Q: The target is a NIPSNAP protein from Gracilibacillus orientalis: MIYRRKMYNVDPSILDDFNEHFNKTLLPTQLKYGSRLVGRWMTKKDNGIMEIFAIWEYDNYENYEIIENKVKSDEEHVKRVQNWHKKNGWKRKTQRNIL

The starting antibody Fv, with heavy (HC) and light (LC) chains each numbered sequentially, is: VH: EVKLHQSGAELVNPGASVKISCKAPGYIFKSNLMEWVKQRPGHGLEWIGEIDTNLGVTNYNEKFKDKATFTADTSSNTAYMQLSSLTSDDSAVYYCAKGNFGYWGQGTTVTVSS VL: DIELTQSPSSMYASLGERVTITCKASQDVEMELNWFQQKPGKSPKTLIYHASALNDGVPSRFSGSGSGQDYSLIISSLEFEDMGIYYCLQGLDDPDTFGGGTKLELK

Structure prediction before any mutation:
């Protein structure tokens, strides 16, 4: 088993829009290709920024790479992500780890 | 075409400070980071840093942390960059940008006299 | 810092020619890669964001591709108005970093 942590720093003014994007676009596509969500958490930092992180589970590193390639190759998914980034002026402030 | 409006050119003495303004339409000002970029002739583009215009949270390129100071005024939809202790190396065109660089200002030329 | 290496640094091309400009990152930038055009005396204009998304008002002859560390900007048929300097930018890791630029001139 391997685990991937994704962490985002999100301004509270777009938090609801970001959570909707996760639930309607990001999560369904990850599940479609076999990623497993362990959990997703949010905390408020002292400066008012919302810190969101998610932990994803995979059988092994090869399986993780296969799934990521399928996600990146899903043209409809990629287009939905790009449109959401454009609509919200999103500059991703992410930190990613394989655990 | 949506554009950011920057304050006019500055001719300043060495050791002085300058404050550059960048005004955005209200519908894009609050929800996005405001980016600041330096361009010197022959040196390309350098990222100075960014400010979250909603929260006032700043993030500086380490190279510029002692040079630049960002502020924002939500009531006027304006962000500011102050450059301190000016030298000839600070002579450049300075840009603001928003929306993951989807919108750029027209640039502000700063010339530090020798 | 993530280093972006653009190739070529300058080039000459003819009208109607297919032009390809590359940007290689020192590490995976996860498609957080933008392309800009800058004409003399003007501010940069964003052509491509998120590796391949065409910005509004940008002609369809422009396209972007790539993933991981390797990205390309493509002009399918060069027009006179396409002369200028092209830059890539990564926004994944602080500090944001720009490529060194590619100057495109008419042959």
């Amino acid at each position: 088993m391997i685990y991937r942590r994704k962490m985002y720093n999100v301004d509270p003014s777009i938090l609801d829009d970001f959570n909707e994007h996760f639930n309607k676009t990001l999560l369904p596509t990850q599940l479609k290709y076999g990623s497993r969500l362990v959990g997703r958490w949010m905390t408020k930092k002292d400066n008012g920024i919302m810190e969101i992180f998610a932990i994803w589970e995979y059988d092994n590193y090869e399986n993780y790479e296969i799934i990521e390639n399928k996600v990146k190759s899903d043209e409809e998914h990629v287009k939905r992500v790009q449109n959401w980034h454009k609509k919200n002026g999103w500059k991703r402030k992410t930190q990613r780890n394989i655990l | 075409e949506v554009k950011l409006h920057q304050s006019g050119a500055e001719l300043v003495n060495p050791g002085a400070s300058v404050k550059i303004s960048c005004k955005a339409p209200g519908y894009i000002f609050k929800s996005n980071l405001m980016e600041w970029v330096k361009q010197r002739p022959g040196h390309g583009l350098e990222w100075i840093g960014e400010i979250d215009t909603n929260l006032g949270v700043t993030n500086y390129n380490e190279k510029f942390k002692d040079k630049a100071t960002f502020t924002a005024d939500t009531s006027s939809n304006t962000a500011y960059m102050q450059l301190s202790s000016l030298t000839s190396d600070d002579s450049a065109v300075y840009y603001c940008a928003k929306g993951n660089f989807g919108y750029w200002g027209q640039g502000t030329t700063v010339t530090v006299s020798s | 810092d993530i280093e972006l290496t653009q190739s070529p640094s300058s080039m000459y091309a003819s009208l109607g020619e297919r032009v390809t400009i590359t940007c290689k990152a020192s590490q995976d930038v996860e498609m957080e890669l933008n392309w800009f055009q800058q004409k003399p005396g003007k501010s940069p204009k964003t052509l491509i964001y998120h590796a391949s998304a065409l910005n509004d008002g940008v002609p369809s002859r422009f396209s972007g591709s790539g993933s991981g560390q390797d990205y390309s900007l493509i002009i399918s048929s060069l027009e006179f108005e396409d002369m200028g300097i092209y830059y890539c930018l990564q926004g994944l890791d602080d500090p944001d970093t720009f490529g060194g630029g590619t100057k495109l001139e008419l042959k």

A: All structures and binding effects here are computed rather than measured, and may be mistaken.

Q: What do HC N59K, LC E30R and LC G91P do to affinity?

A: They sharply lower predicted affinity. LC Glu30 forms salt bridges with target Arg92 and Arg96, so arginine there plausibly turns attraction into repulsion. The variant cannot be placed reliably, however, and the other edits may contribute.

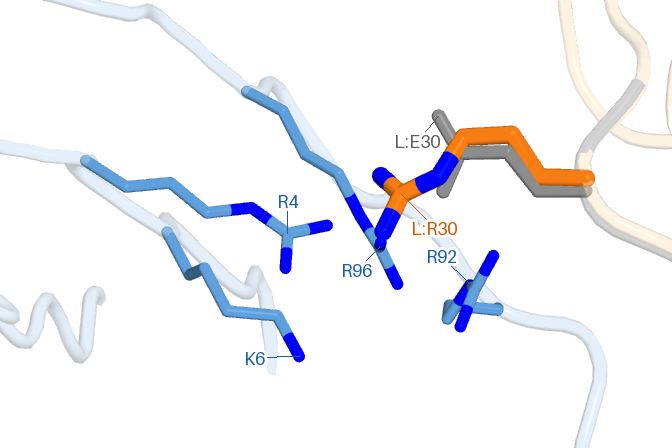
LC E30R overlaid on the earlier pose near target Arg92 and Arg96, with the old side chain gray, the new orange and target residues blue. In every panel, a dashed line is a polar contact in that particular model; some don't hold up in repeat predictions, and the text doesn't count them.

Q: How would you classify HC S31V, HC F101E and LC D96Y: enhancing, neutral or detrimental?

A: Strongly detrimental, as modelled. LC Asp96 gives up its salt bridge to target Lys91, and the tyrosine meets target Trp90 and the Lys86 backbone in a different pose. Losing that charge pair may help unseat the binder.

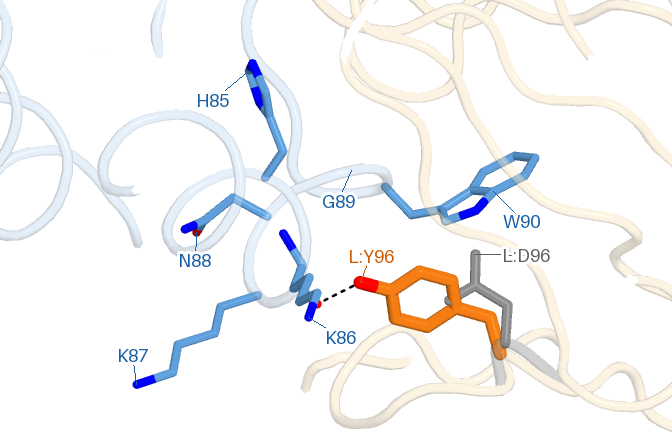
LC D96Y near target Lys86 and Trp90, with the old binder overlaid on the new pose.

Q: What is the impact of HC G99R, HC F101A and LC Y49F on binding strength?

A: Predicted strength is essentially unaffected, so the baseline stays. LC Phe49 rests against target Lys86 as tyrosine does, suggesting the hydroxyl is dispensable. Neither HC position makes much contact before or after.

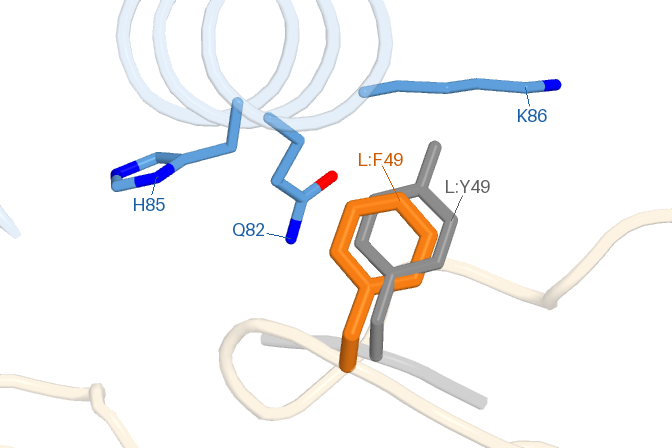
LC Y49F beside target Gln82, His85 and Lys86.

Q: Do HC D52Q, HC L55I and LC S52M improve or worsen binding?

A: They worsen it, in the prediction. HC Leu55 covers target Pro12, Gly48 and Ile49, whereas isoleucine, branching nearer the backbone, keeps only Ile49. LC Met52 loses serine's hydrogen bond to target Gln82. These losses may outweigh removing an acid from beside target Asp11.

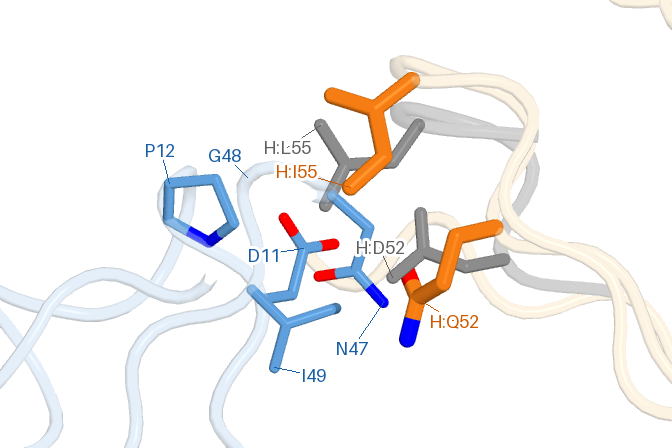
HC L55I and D52Q near target Asp11, Pro12 and Ile49.

Q: Should HC L33W, LC G91T and LC L92Y be avoided?

A: No, they boost predicted binding and become the baseline. LC Thr91 nestles against target Lys91, which glycine hardly reaches, while HC Trp33 gives up leucine's contact with it. LC Tyr92 only grazes the target around Arg92, so the contacts don't fully explain the gain.

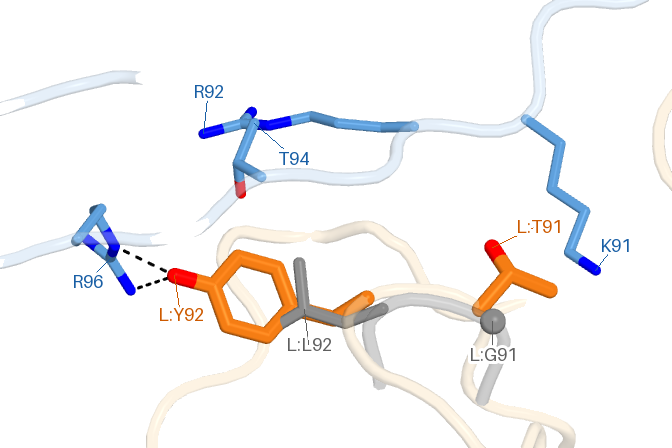
LC L92Y and G91T near target Lys91, Arg92 and Arg96.

Q: What do HC N32T, HC N100Y and LC D94N do to affinity?

A: Nothing meaningful; modelled affinity holds steady and the baseline stands. HC Tyr100 still lies against target Trp90 and Lys91. Hydrogen bonds to target Ser13 and the Trp90 backbone disappear, as does LC Asp94's salt bridge to target Lys93, perhaps offset by new packing on target Asp11 and Val81.

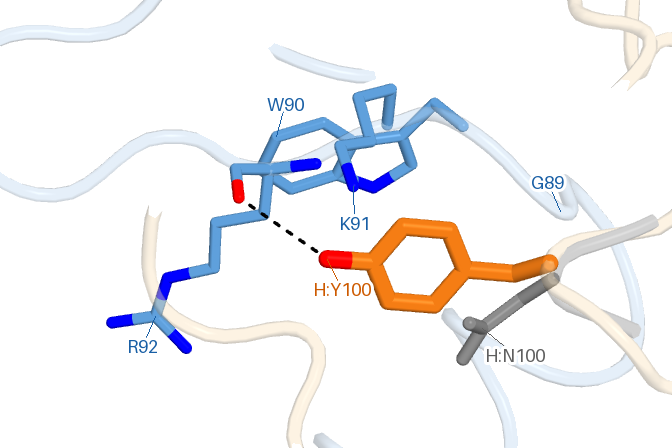
HC N100Y beside target Trp90 and Lys91.

Q: Are HC G99N, LC A53G and LC N55E enhancing, neutral or detrimental?

A: Enhancing, by prediction, and all are carried forward. LC Glu55 gains a salt bridge to target Lys86, and HC Asn99 settles against target Gly89. Better charge pairing and fit probably outweigh the packing on target Gln82 that LC Gly53 surrenders.

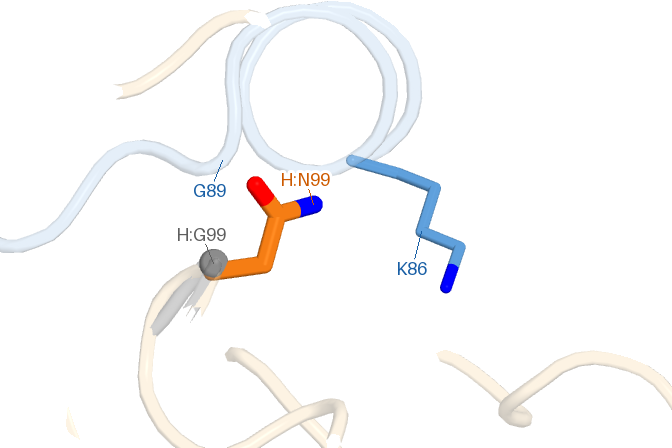
HC G99N near target Lys86 and Gly89.

Q: How do HC W33Y, LC Y49F and LC D93W affect binding strength?

A: Computed strength is about the same, and the edits are dropped. The aromatic swaps preserve their contacts, HC Tyr33 with target Lys93 and LC Phe49 with target Gln82 and Lys86. LC Trp93 reaches target Gln95 without evident net benefit.

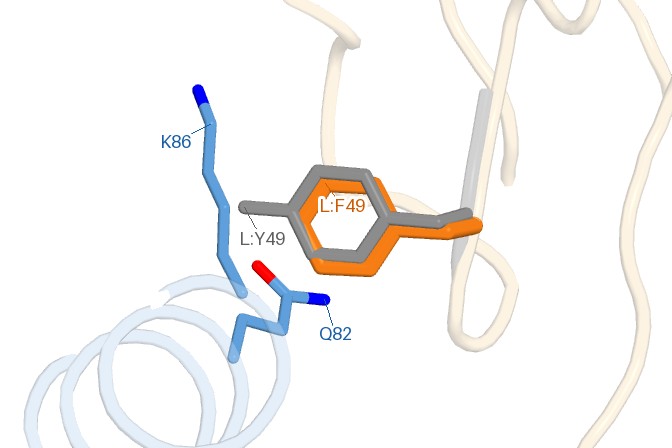
LC Y49F beside target Gln82 and Lys86.

Q: Can you tell me whether HC E50S, LC E32D and LC Y92A improve or worsen binding?

A: They are expected to worsen it. HC Glu50 pairs with both target Lys91 and Lys93, while the short, neutral serine holds neither. LC Ala92 also loses the ring's packing on target Arg92 and Arg96. A new salt bridge from LC Asp32 to target Arg96 apparently cannot compensate.

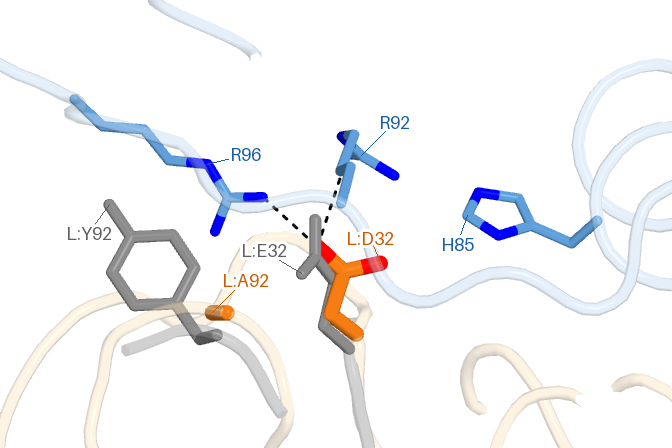
LC Y92A and E32D near target Arg92 and Arg96.

Q: Should HC W33R, N99G and N100Y be avoided?

A: Together, yes; predicted binding drops steeply. HC Arg33 pairs with target Asp11, abandoning tryptophan's contact with target Lys93, which also loses its bridge to HC Glu50. HC Gly99 scarcely reaches target Gly89. Since HC N100Y also appears in a neutral round, the other edits are likelier causes.

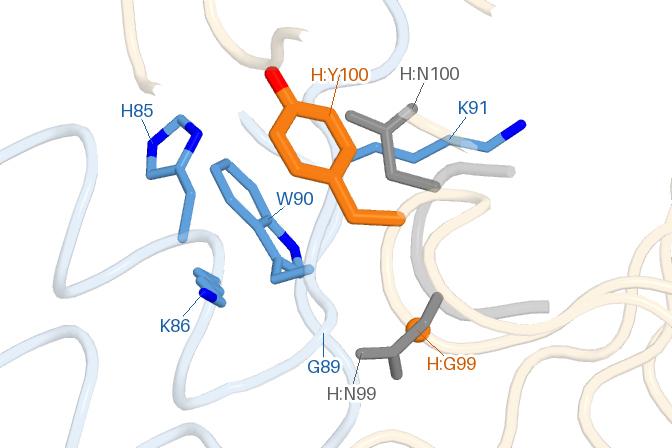
HC N100Y and N99G near target Gly89, Trp90 and Lys91.

Q: What do LC E32D, L33F and Y92D do to affinity?

A: Predicted affinity holds steady, leaving the baseline unchanged. LC Asp32 and Asp92 form salt bridges with target Arg92 and Arg96 respectively, so charge pairing may replace aromatic packing. LC position 33 stays out of contact. This hints that LC E32D is not behind the earlier drop.

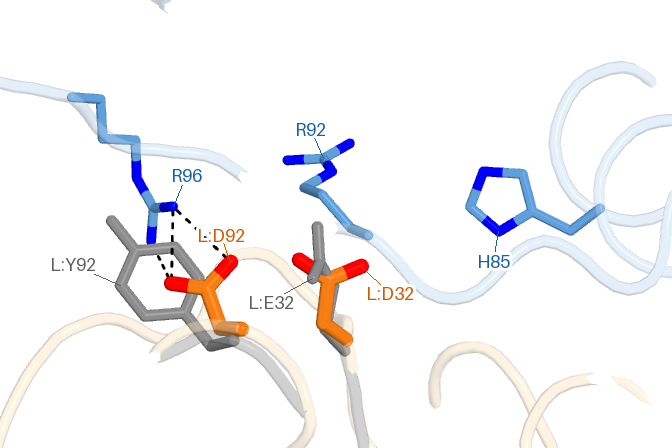
LC Y92D and E32D beside target Arg92 and Arg96.

Q: How would you classify HC E35D, N100D and Y103K?

A: Detrimental, as computed. The shorter HC Asp35 keeps the salt bridge to target Lys91 but loses the packing. HC Asp100 loses asparagine's hydrogen bond to the target Trp90 backbone, possibly because a carboxylate cannot donate one. HC Lys103 makes no lasting contact, and salt bridges to target Lys86 and Lys93 disappear elsewhere.

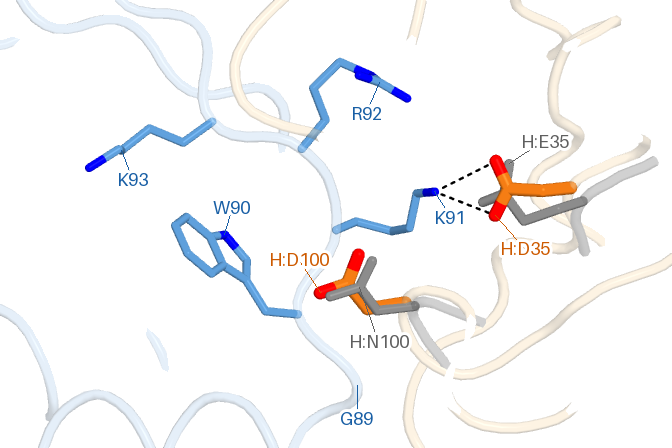
HC N100D and E35D near target Trp90, Lys91 and Lys93.

Q: What is the impact of HC D52E, LC E32R and LC D96E?

A: Predicted binding strength decreases greatly, and the pose shifts. HC Glu52 presses a negative charge against target Asp11, while LC Arg32 brings a positive one near target Arg92. Those mismatches may outweigh LC Glu96's salt bridges to target Lys91 and Arg92.

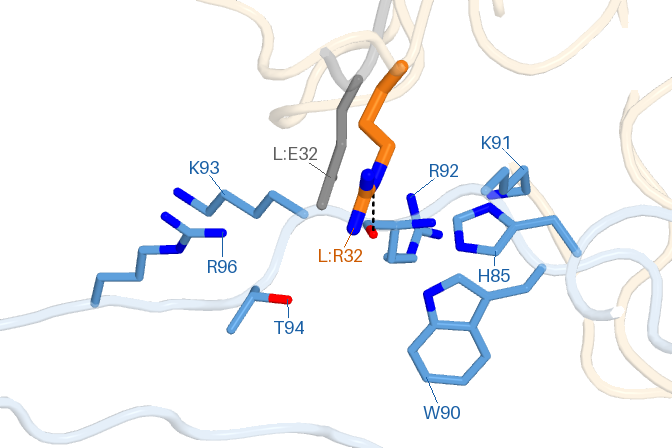
LC E32R near target His85, Arg92 and Arg96.

Q: Do HC D52N, HC G102E and LC D94E improve or worsen binding?

A: They improve predicted binding and join the baseline. HC Asn52 replaces an acid facing target Asp11 with a similarly sized amide that hydrogen bonds to it. HC Glu102 adds a salt bridge to target Lys86. Either could explain the gain, while LC position 94 has no stable contact before or after.

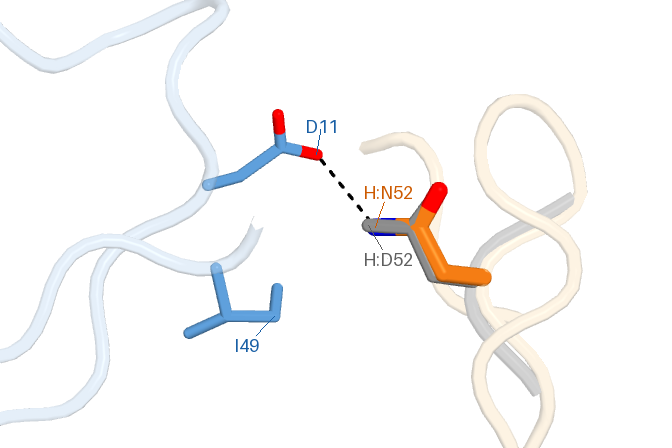
HC D52N beside target Asp11 and Ile49.

Q: Should HC S31G, HC L55G and LC G53Q be avoided?

A: Yes, modelled binding falls sharply, and no dependable pose emerges. Glycine removes the HC Leu55 side chain that sits on target Pro12 and Ile49, and the added glycines may loosen their loops. The other positions only brush the target in the baseline.

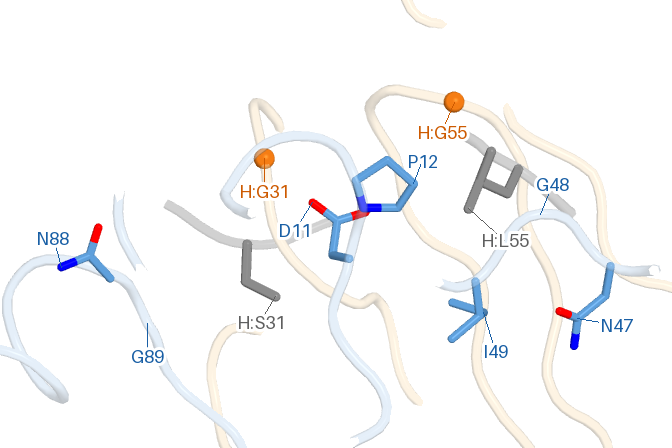
HC L55G and S31G near target Pro12, Ile49 and Gly89.

Q: What do HC K30Y, S31W and N32Y do to affinity?

A: They lower predicted affinity substantially. HC Lys30's hydrogen bond to the target Lys86 backbone goes, along with HC Asn32's to target Asp11 and Ser13. Of the new rings, only HC Tyr32 finds the target, at Asp11 and Ile14. Bulk seems a poor substitute for these polar contacts.

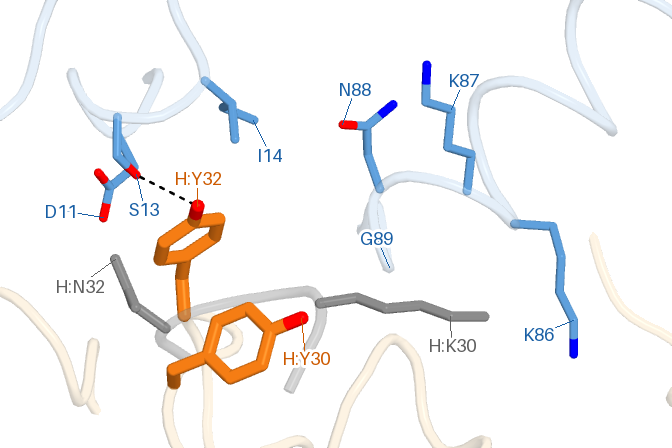
HC N32Y and K30Y near target Asp11, Ser13 and Lys86.

Q: How do HC L55K, LC T91W and LC D93E affect binding strength?

A: Computed strength decreases greatly. HC Lys55 merely skims the patch around target Pro12 that leucine covers. LC Trp91 meets target His85 instead of Lys91, perhaps being too large for threonine's place. LC position 93 remains out of contact.

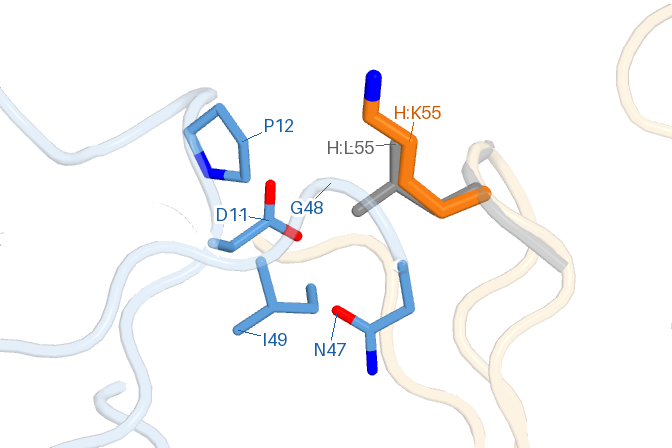
HC L55K near target Pro12, Asn47 and Ile49.

Q: Which design comes out best?

A: The one carrying HC L33W, D52N, G99N and G102E with LC A53G, N55E, G91T, L92Y and D94E. It is predicted to bind far better than the start, with a confidently modelled interface: VH: EVKLHQSGAELVNPGASVKISCKAPGYIFKSNWMEWVKQRPGHGLEWIGEINTNLGVTNYNEKFKDKATFTADTSSNTAYMQLSSLTSDDSAVYYCAKNNFEYWGQGTTVTVSS VL: DIELTQSPSSMYASLGERVTITCKASQDVEMELNWFQQKPGKSPKTLIYHASGLEDGVPSRFSGSGSGQDYSLIISSLEFEDMGIYYCLQTYDEPDTFGGGTKLELK

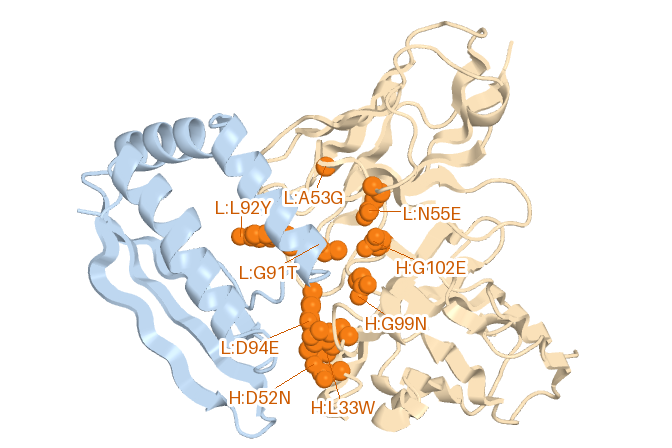
The final complex, with the target pale blue, the binder pale orange and side chains that differ from the start as orange spheres.

Q: What does this target want from a binder?

A: The predictions favor acids facing its basic residues: HC Glu35, HC Glu50 and LC Asp96 around target Lys91; HC Glu102, LC Glu55 and LC Asp56 around target Lys86; and LC Glu30 by target Arg4, Lys6 and Arg92. Near target Asp11 they favor small neutral amides, HC Asn32 and Asn52.

For packing, they favor hydrophobic HC Leu55 on target Pro12 and Ile49, an aromatic at HC 33 against target Lys93, and compact HC Asn99, HC Asn100 and LC Thr91 along the target's Gly89 to Lys91 loop.

They disfavor arginine at LC 30 or 32, removing the acids around target Lys91, replacing HC Leu55, and filling HC 30 to 32 with aromatics. Because every round combines edits, each single-position preference remains an inference.